# A nanobody against an ArsR family regulator

The target is a DNA-binding transcriptional regulator of the ArsR family from Actinomycetes, and the sequence shown may be just one domain of it. The site is a largely helical patch interrupted by a short loop, where several acidic side chains lie among small and medium-sized nonpolar ones.

Target sequence: MHVFEVLGDPVRRRILELLADGEQTSGDLTAVIRGEFGISQPAVSQHLRVLRENGFARVHPEGARRLYAVDEQGLREVDEWLEGFRRHAKWQPRTP

Starting nanobody: QVQLQESGGGLVQPGSSLRLSCAASGFIFKLYTMAWVRQAPGKGPEWVSSISGRGRRKWYATSVKGRFSISRDNPSKTLYLQMNSLRPEDSAVYYCARVSSFFYPWVFDYRGQGTQVTVSS

Predicted complex (target, then binder):
């Protein structure tokens, strides 16, 4: 899935915002997203899967819990895409 | 259901201190940025301060910076505002609010009933 398709979804953007202040359990994320968006638990789980598979979130076990954190890999792809525009602007001097 | 209950307001003299509290329930407190907003008679609401879910980031309006300190206790689901060097222009109803955006800490979706702070000589 293209990085801008991943970030085009408001639920996925909100999940990343909740992770911006630190790691969160899958249970806490699911409860917040269900409350805010009114979607099912399987729907939240699918959003989390999309974020993991596209390099925007990572998960690790802590006892019986699963902790989610932001994965910078997907964010670096966005940064690289934007930097491409800046590099071309820098190579366009005032005389052709 | 989101519930926010403020307390600790009162009538004090200029230069005094007050500590406001807000008890939260009905949501996962530790995942939300929280804010204090105040409203003086005849004026619109004014954002005062915000604190991120884990307390790692704090924001203050210029009018209160250096005098007010925001804090939170996540185990007890309580938000605090320590107000020092109070001035008559700080007189207002103070509201506890839940912020709806991590990047815009003055945008909120719920507030409490408020607690009155009156600073008069």
């Amino acid at each position: 899935m293209h990085v801008f398709e991943v970030l085009g979804d408001p639920v996925r953007r909100r999940i990343l915002e909740l992770l911006a202040d630190g790691e969160q359990t899958s249970g806490d994320l699911t409860a917040v997203i269900r409350g805010e968006f009114g979607i099912s638990q399987p729907a939240v789980s699918q959003h989390l899967r999309v974020l993991r598979e596209n390099g925007f979130a990572r998960v690790h076990p802590e006892g019986a819990r699963r902790l989610y954190a932001v994965d910078e890999q997907g964010l670096r792809e966005v940064d690289e895409w934007l930097e491409g525009f800046r590099r071309h602007a820098k190579w366009q001097p005032r005389t052709p | 259901q989101v519930q926010l209950q403020e307390s600790g307001g009162g009538l004090v003299q200029p230069g005094s201190s007050l500590r406001l509290s807000c008890a939260a329930s009905g949501f996962i407190f530790k995942l939300y940025t929280m804010a204090w907003v105040r409203q003086a008679p005849g004026k619109g609401p004014e954002w005062v301060s915000s604190i991120s879910g884990r307390g790692r980031r704090k924001w203050y309006a210029t009018s209160v910076k250096g005098r007010f300190s925001i804090s939170r206790d996540n185990p007890s689901k309580t938000l605090y505002l320590q107000m020092n060097s109070l001035r008559p222009e700080d007189s207002a109803v103070y509201y506890c609010a839940r912020v709806s955006s991590f990047f815009y800490p003055w945008v909120f979706d719920y507030r409490g009933q408020g607690t009155q702070v009156t600073v008069s000589s």

Nothing here was measured in a lab: the structures and the effect of every swap are computed predictions. Each step is made on the best design so far, called the parent sequence, and is compared with it.

At the start, the binder's CDR1 lies along the helix bearing target Asp28, Val32 and Glu36. CDR2 hydrogen-bonds to target Asp21 and the loop that follows it, while CDR3 rests against target Glu17, Ala20 and Asp21.

## CDR3 against the Glu17 helix

The first step swaps binder Phe102 to Arg, and predicted affinity decreases sharply. The phenyl ring lies across target Glu17, Ala20 and Asp21, whereas the arginine variant cannot be placed reliably on the target. A positive charge looks like a natural partner for two carboxylates, but acidic side chains also have carbon stems, and this position probably depends on nonpolar contact with them. Phe102 stays.

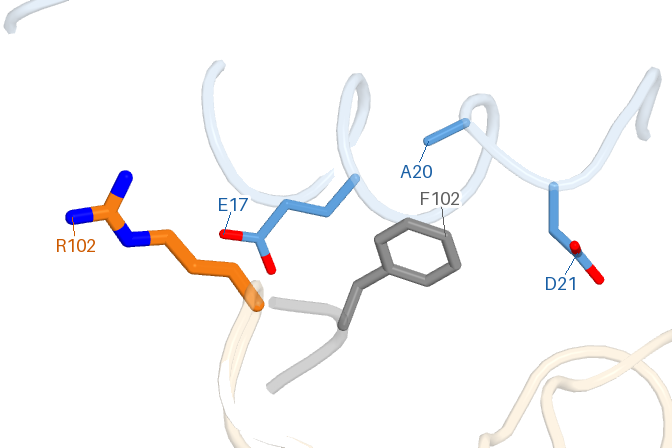
Binder Phe102 to Arg, laid onto the earlier pose, with the old side chain gray, the new one orange and target Glu17, Ala20 and Asp21 blue. The close-ups each come from a single predicted structure, whose polar contacts are dashed; only those that persist from model to model count as bonds in the text.

## CDR1 along the Val32 helix

Swapping binder Tyr32 to Ile is expected to reduce affinity. Tyrosine does two jobs here, leaning on target Val32 and Glu36 and hydrogen-bonding to the glutamate. The variant has no dependable binding geometry, but an isoleucine side chain is shorter and could not make that bond. The swap is dropped.

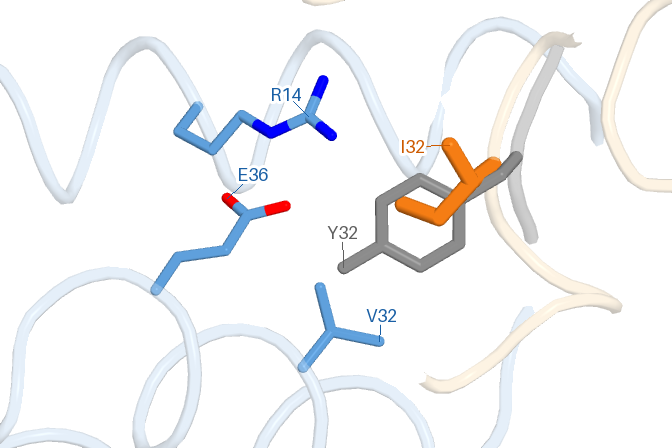
Binder Tyr32 to Ile beside target Arg14, Val32 and Glu36.

With binder Leu31 to Gln, the modelled interaction gets much weaker. Leucine sits among target Leu18, Gln24, Asp28 and Val32, and with glutamine the nanobody finds no settled position. The likely cost is placing an amide, which needs hydrogen-bond partners, against the hydrocarbon of target Leu18 and Val32. The parent sequence keeps its leucine.

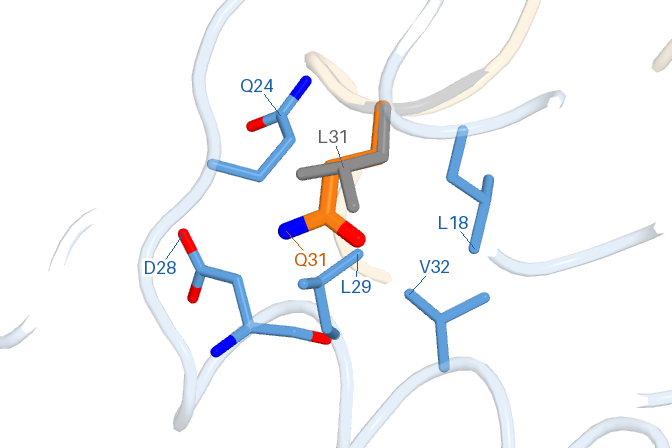
Binder Leu31 to Gln, overlaid on the earlier pose, among target Leu18, Gln24, Asp28, Leu29 and Val32.

The next step pairs binder Ile28 to Ala in CDR1 with Gly53 to Arg in CDR2, and is predicted to be severely damaging. Ile28 covers target Asp28 and Val32, and the Gly53 backbone hydrogen-bonds to target Asp21. Alanine offers less surface and arginine may crowd the CDR2 turn, but the variant's placement is uncertain and the two effects cannot be separated. Neither swap is kept.

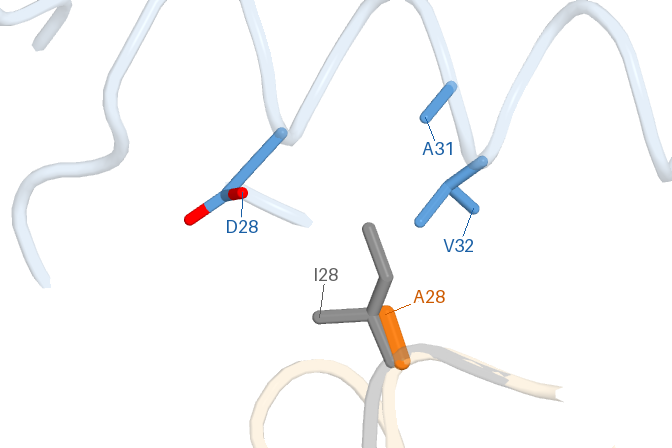
Binder Ile28 to Ala, laid onto the earlier pose, with target Asp28, Ala31 and Val32.

Binder Leu31 to Asn together with Tyr32 to Leu is predicted to destabilize the complex greatly. The original residues both touch target Val32 and between them reach from target Leu18 to Glu36. No convincing arrangement emerges for the variant, which makes position 31 polar and removes the hydroxyl at 32. Either could contribute, and both swaps are discarded.

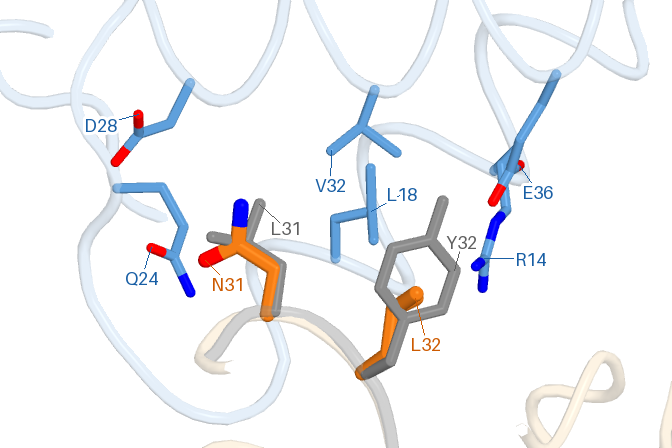
Binder Leu31 to Asn and Tyr32 to Leu, superimposed on the earlier pose, with target Arg14, Leu18, Gln24, Asp28, Val32 and Glu36.

Changing binder Leu31 to His is expected to reduce affinity substantially. Leucine's fit between target Leu18 and Val32 gives way to a complex too uncertain to interpret. Histidine differs from glutamine in shape but shares its polarity, which suggests that this spot needs a nonpolar side chain. Leu31 remains.

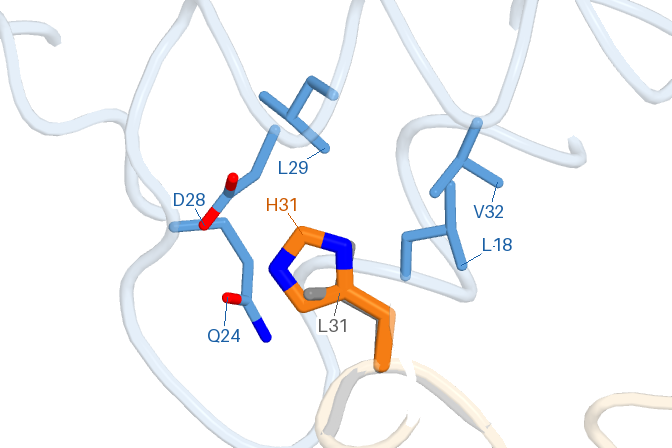
Binder Leu31 to His, laid onto the earlier pose, among target Leu18, Gln24, Asp28, Leu29 and Val32.

When the swap is binder Tyr32 to Met, predicted affinity decreases. Methionine still reaches target Val32 but gives up both the packing and the hydrogen bond with target Glu36. Elsewhere, binder Leu31 leaves target Val32, binder Phe102 leaves target Asp21, and a backbone bond to that aspartate passes from binder Gly53 to Gly55. Tyrosine may therefore help set the seating of the whole nanobody, and it is retained.

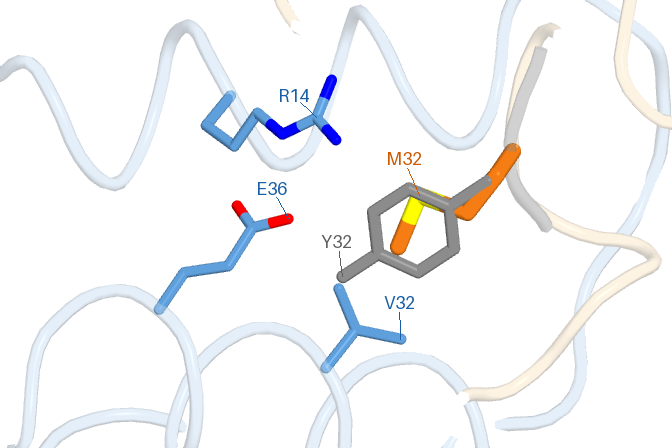
Binder Tyr32 to Met with target Arg14, Val32 and Glu36.

Binder Tyr32 to Arg is predicted to be highly damaging. Arginine could in principle pair with target Glu36, yet no trustworthy binding mode appears. It may be a poor substitute for the ring against target Val32, and nearby target Arg14 could repel it. The starting design is still the parent sequence.

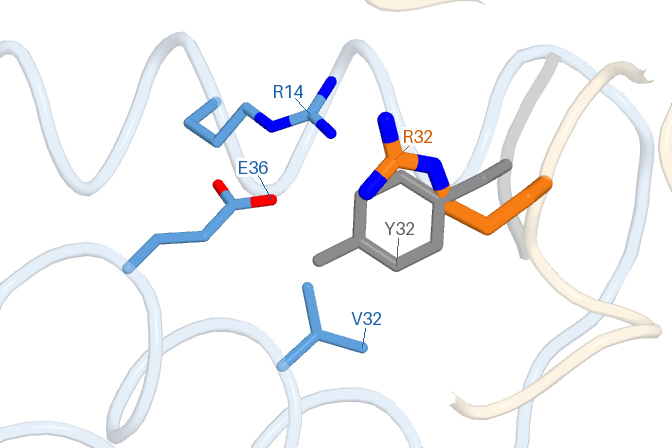
Binder Tyr32 to Arg near target Arg14, Val32 and Glu36.

## CDR2 and CDR3 around Asp21

In CDR2, binder Arg54 to Lys is expected to enhance affinity. Lysine preserves what arginine does: a backbone hydrogen bond to target Asp21, contact with that residue, and a hydrogen bond to the backbone of target Glu23. It also settles against target Gly22 and Glu23. Since the charge is unchanged, the gain plausibly comes from a slimmer tip that follows the loop more closely. Lys54 enters the parent sequence.

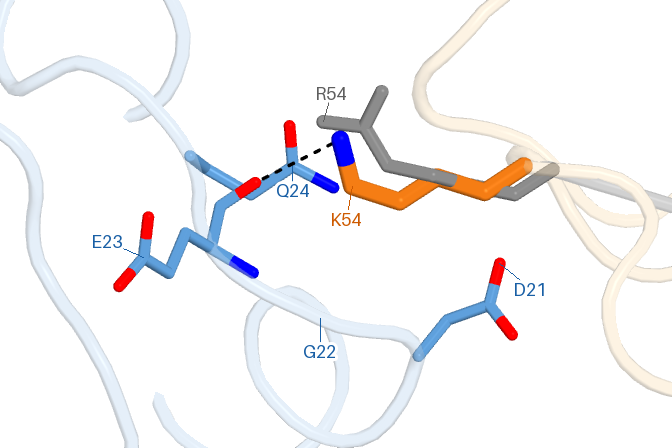
Binder Arg54 to Lys alongside target Asp21, Gly22, Glu23 and Gln24.

With binder Phe102 to Ile in CDR3, predicted affinity increases sharply. In the parent sequence the ring touches target Ala20 and Asp21, while isoleucine touches only Asp21, so the side chain's own contacts do not explain the gain. New hydrogen bonds appear around it, however: from binder Arg57 to the backbone of target Ala20, from the binder's Ser100 backbone to target Arg14, and from binder Ser101 to target Glu17. My reading is that a smaller residue, still nonpolar, lets its neighbours approach the helix. Ile102 is carried forward.

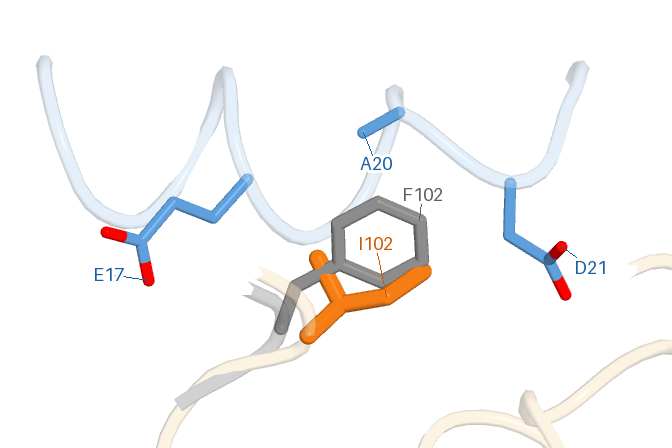
Binder Phe102 to Ile against target Glu17, Ala20 and Asp21.

Next door, binder Phe103 to Val is predicted to destabilize the complex severely. The ring now spans target Glu17 and Ala20, and the valine variant has no well-defined position on the target. A short, branched side chain probably cannot cover the same stretch of helix. Phe103 stays.

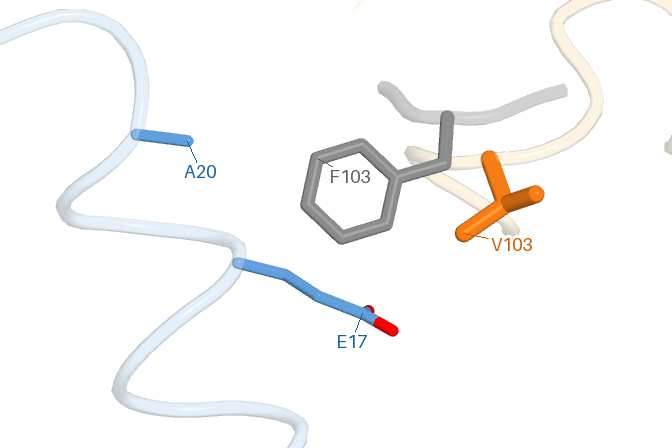
Binder Phe103 to Val with target Glu17 and Ala20.

Combining binder Lys30 to Arg with Phe103 to Leu makes the modelled interaction much weaker. Arginine maintains the CDR1 salt bridge to target Asp28, while leucine keeps target Glu17 but loses Ala20. Binder Ile28 also comes away from target Ala31 and Val32, and binder Leu31 from target Gln24. Loss of the ring would fit the valine result, but the bulkier arginine could also disturb CDR1, so neither swap takes the blame alone. Both are dropped.

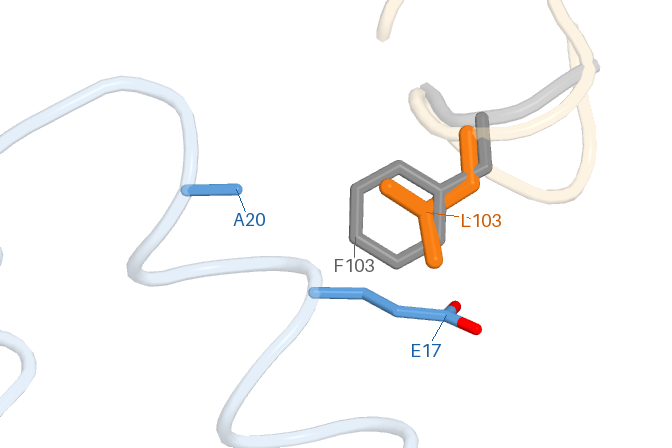
Binder Phe103 to Leu beside target Glu17 and Ala20.

## The CDR1 face from Gln24 to Glu36

Binder Ile28 to Leu together with Leu31 to Met is predicted to be advantageous. Position 28 holds on to target Val32 and trades target Ala31 for Asp28. Methionine meets the same target residues as the leucine it replaces, Gln24, Asp28 and Val32, and binder Ser52 loses its packing against target Asp21. These contacts offer no clear explanation. Both side chains remain nonpolar and may simply fit the helix better, though their shares are unknown. The pair joins the parent sequence.

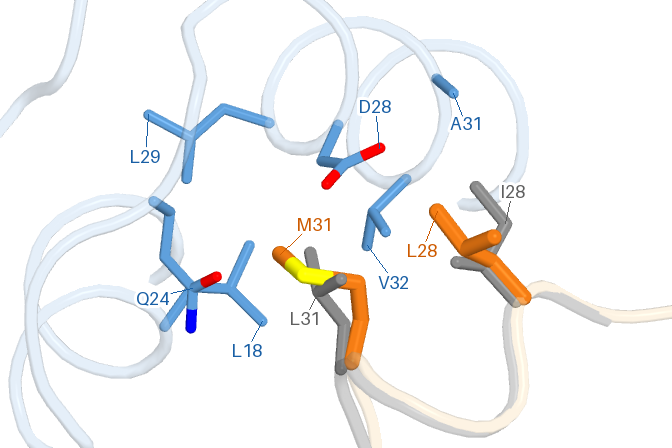
Binder Leu31 to Met and Ile28 to Leu among target Leu18, Gln24, Asp28, Leu29, Ala31 and Val32.

For binder Tyr32 to His, predicted affinity decreases. Where tyrosine rests on target Val32 and bonds to Glu36, histidine only grazes target Arg14 and Glu36. It is aromatic and can hydrogen-bond, but apparently lacks the reach to do tyrosine's jobs. Tyr32 is kept.

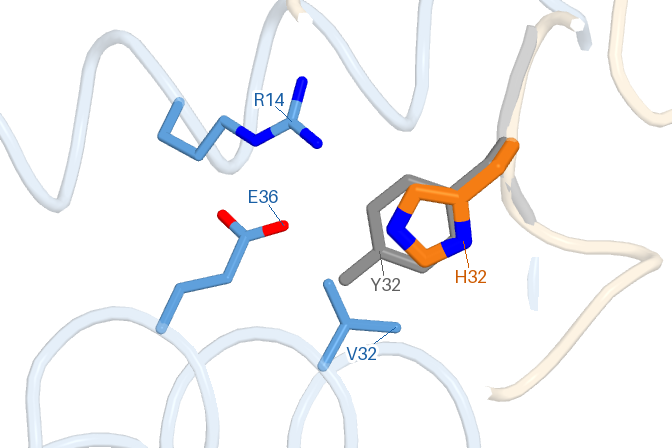
Binder Tyr32 to His with target Arg14, Val32 and Glu36.

## The CDR2 turn and the target loop

Binder Gly53 to Lys is expected to reduce affinity greatly. Glycine brings its backbone close enough to bond to target Asp21, and with lysine the nanobody cannot be positioned with any certainty. There may be no room for a long side chain, or the turn may need backbone angles that glycine adopts most easily. The earlier pair containing arginine here is consistent with either idea. Gly53 remains.

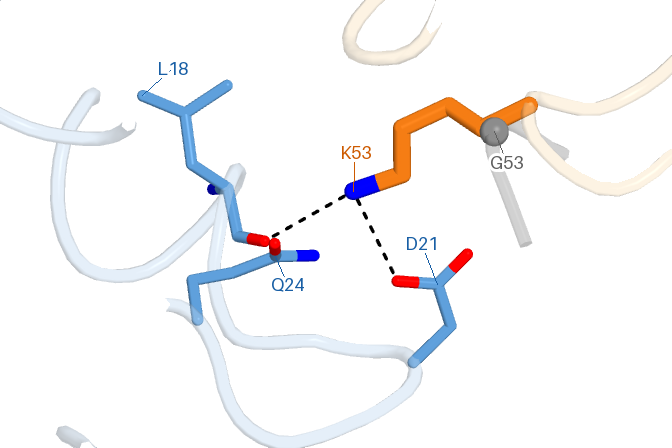
Binder Gly53 to Lys near target Leu18, Asp21 and Gln24.

With binder Lys54 to Glu, the modelled interaction gets weaker. The backbone bond to target Asp21 survives, but the packing along target Asp21 and Gly22 and the bond to the target's Glu23 backbone disappear. Binder Ser52 regains its packing on Asp21, which evidently does not compensate. Glutamate cannot donate a hydrogen bond as lysine does, and it is probably repelled by this acidic stretch. The parent sequence keeps Lys54.

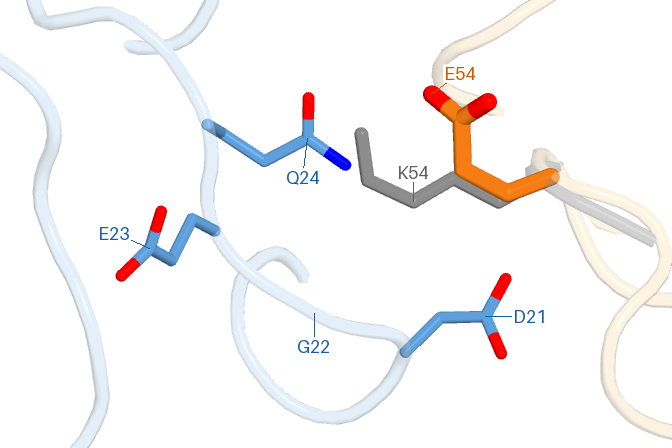
Binder Lys54 to Glu alongside target Asp21, Gly22, Glu23 and Gln24.

## CDR1 opposite target Asp28

Swapping binder Leu28 to Asp and Lys30 to Leu is predicted to be very damaging. Leu28 lies on target Asp28 and Val32, and Lys30 forms the salt bridge with that same aspartate. The variant yields no credible complex. It puts a carboxylate opposite another while removing the neighbouring positive charge, and either change could be costly. Neither is adopted.

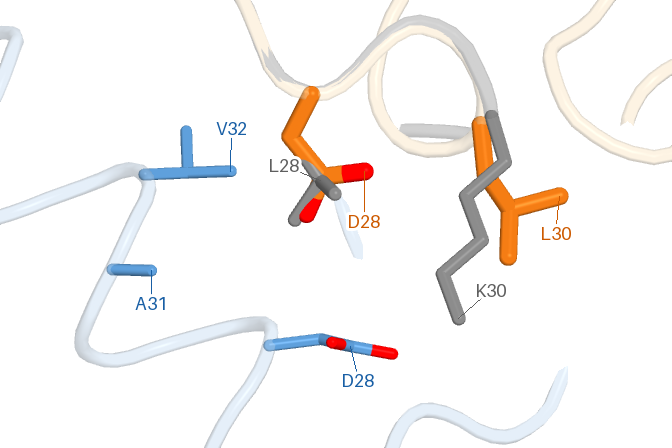
Binder Leu28 to Asp and Lys30 to Leu, overlaid on the earlier pose, with target Asp28, Ala31 and Val32.

## The interface as a whole

The highest-ranked variant carries Ile28 to Leu, Leu31 to Met, Arg54 to Lys and Phe102 to Ile. Its predicted affinity is far above that of the start, and its interface is modelled with confidence.

Final nanobody: QVQLQESGGGLVQPGSSLRLSCAASGFLFKMYTMAWVRQAPGKGPEWVSSISGKGRRKWYATSVKGRFSISRDNPSKTLYLQMNSLRPEDSAVYYCARVSSIFYPWVFDYRGQGTQVTVSS

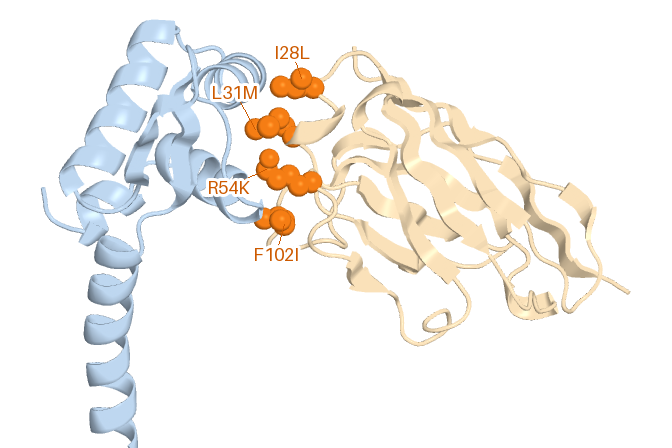
The whole final complex, with the target pale blue, the binder pale orange and the side chains that differ from the start as orange spheres.

Along the helix bearing target Val32, the predictions favor nonpolar side chains at binder positions 28 and 31, with leucine and methionine the best pair tried. Binder Tyr32 outranks every replacement tested, probably because it both covers target Val32 and bonds to Glu36. Binder Lys30 supplies a salt bridge to target Asp28, although no step tests it alone.

Around target Asp21, they favor glycine at binder position 53 and lysine at 54, which bond to the aspartate through their backbones. In CDR3 they favor a compact nonpolar isoleucine at 102 beside a full phenyl ring at 103, with binder Arg57, Ser100 and Ser101 adding hydrogen bonds.

The predictions argue against polar residues at binder position 31, long side chains at 53, a negative charge at 54 and smaller aliphatic residues at 103. They also discourage adding positive charge merely because the site is acidic: arginine at 32 or 102 and lysine at 53 each lower predicted affinity sharply.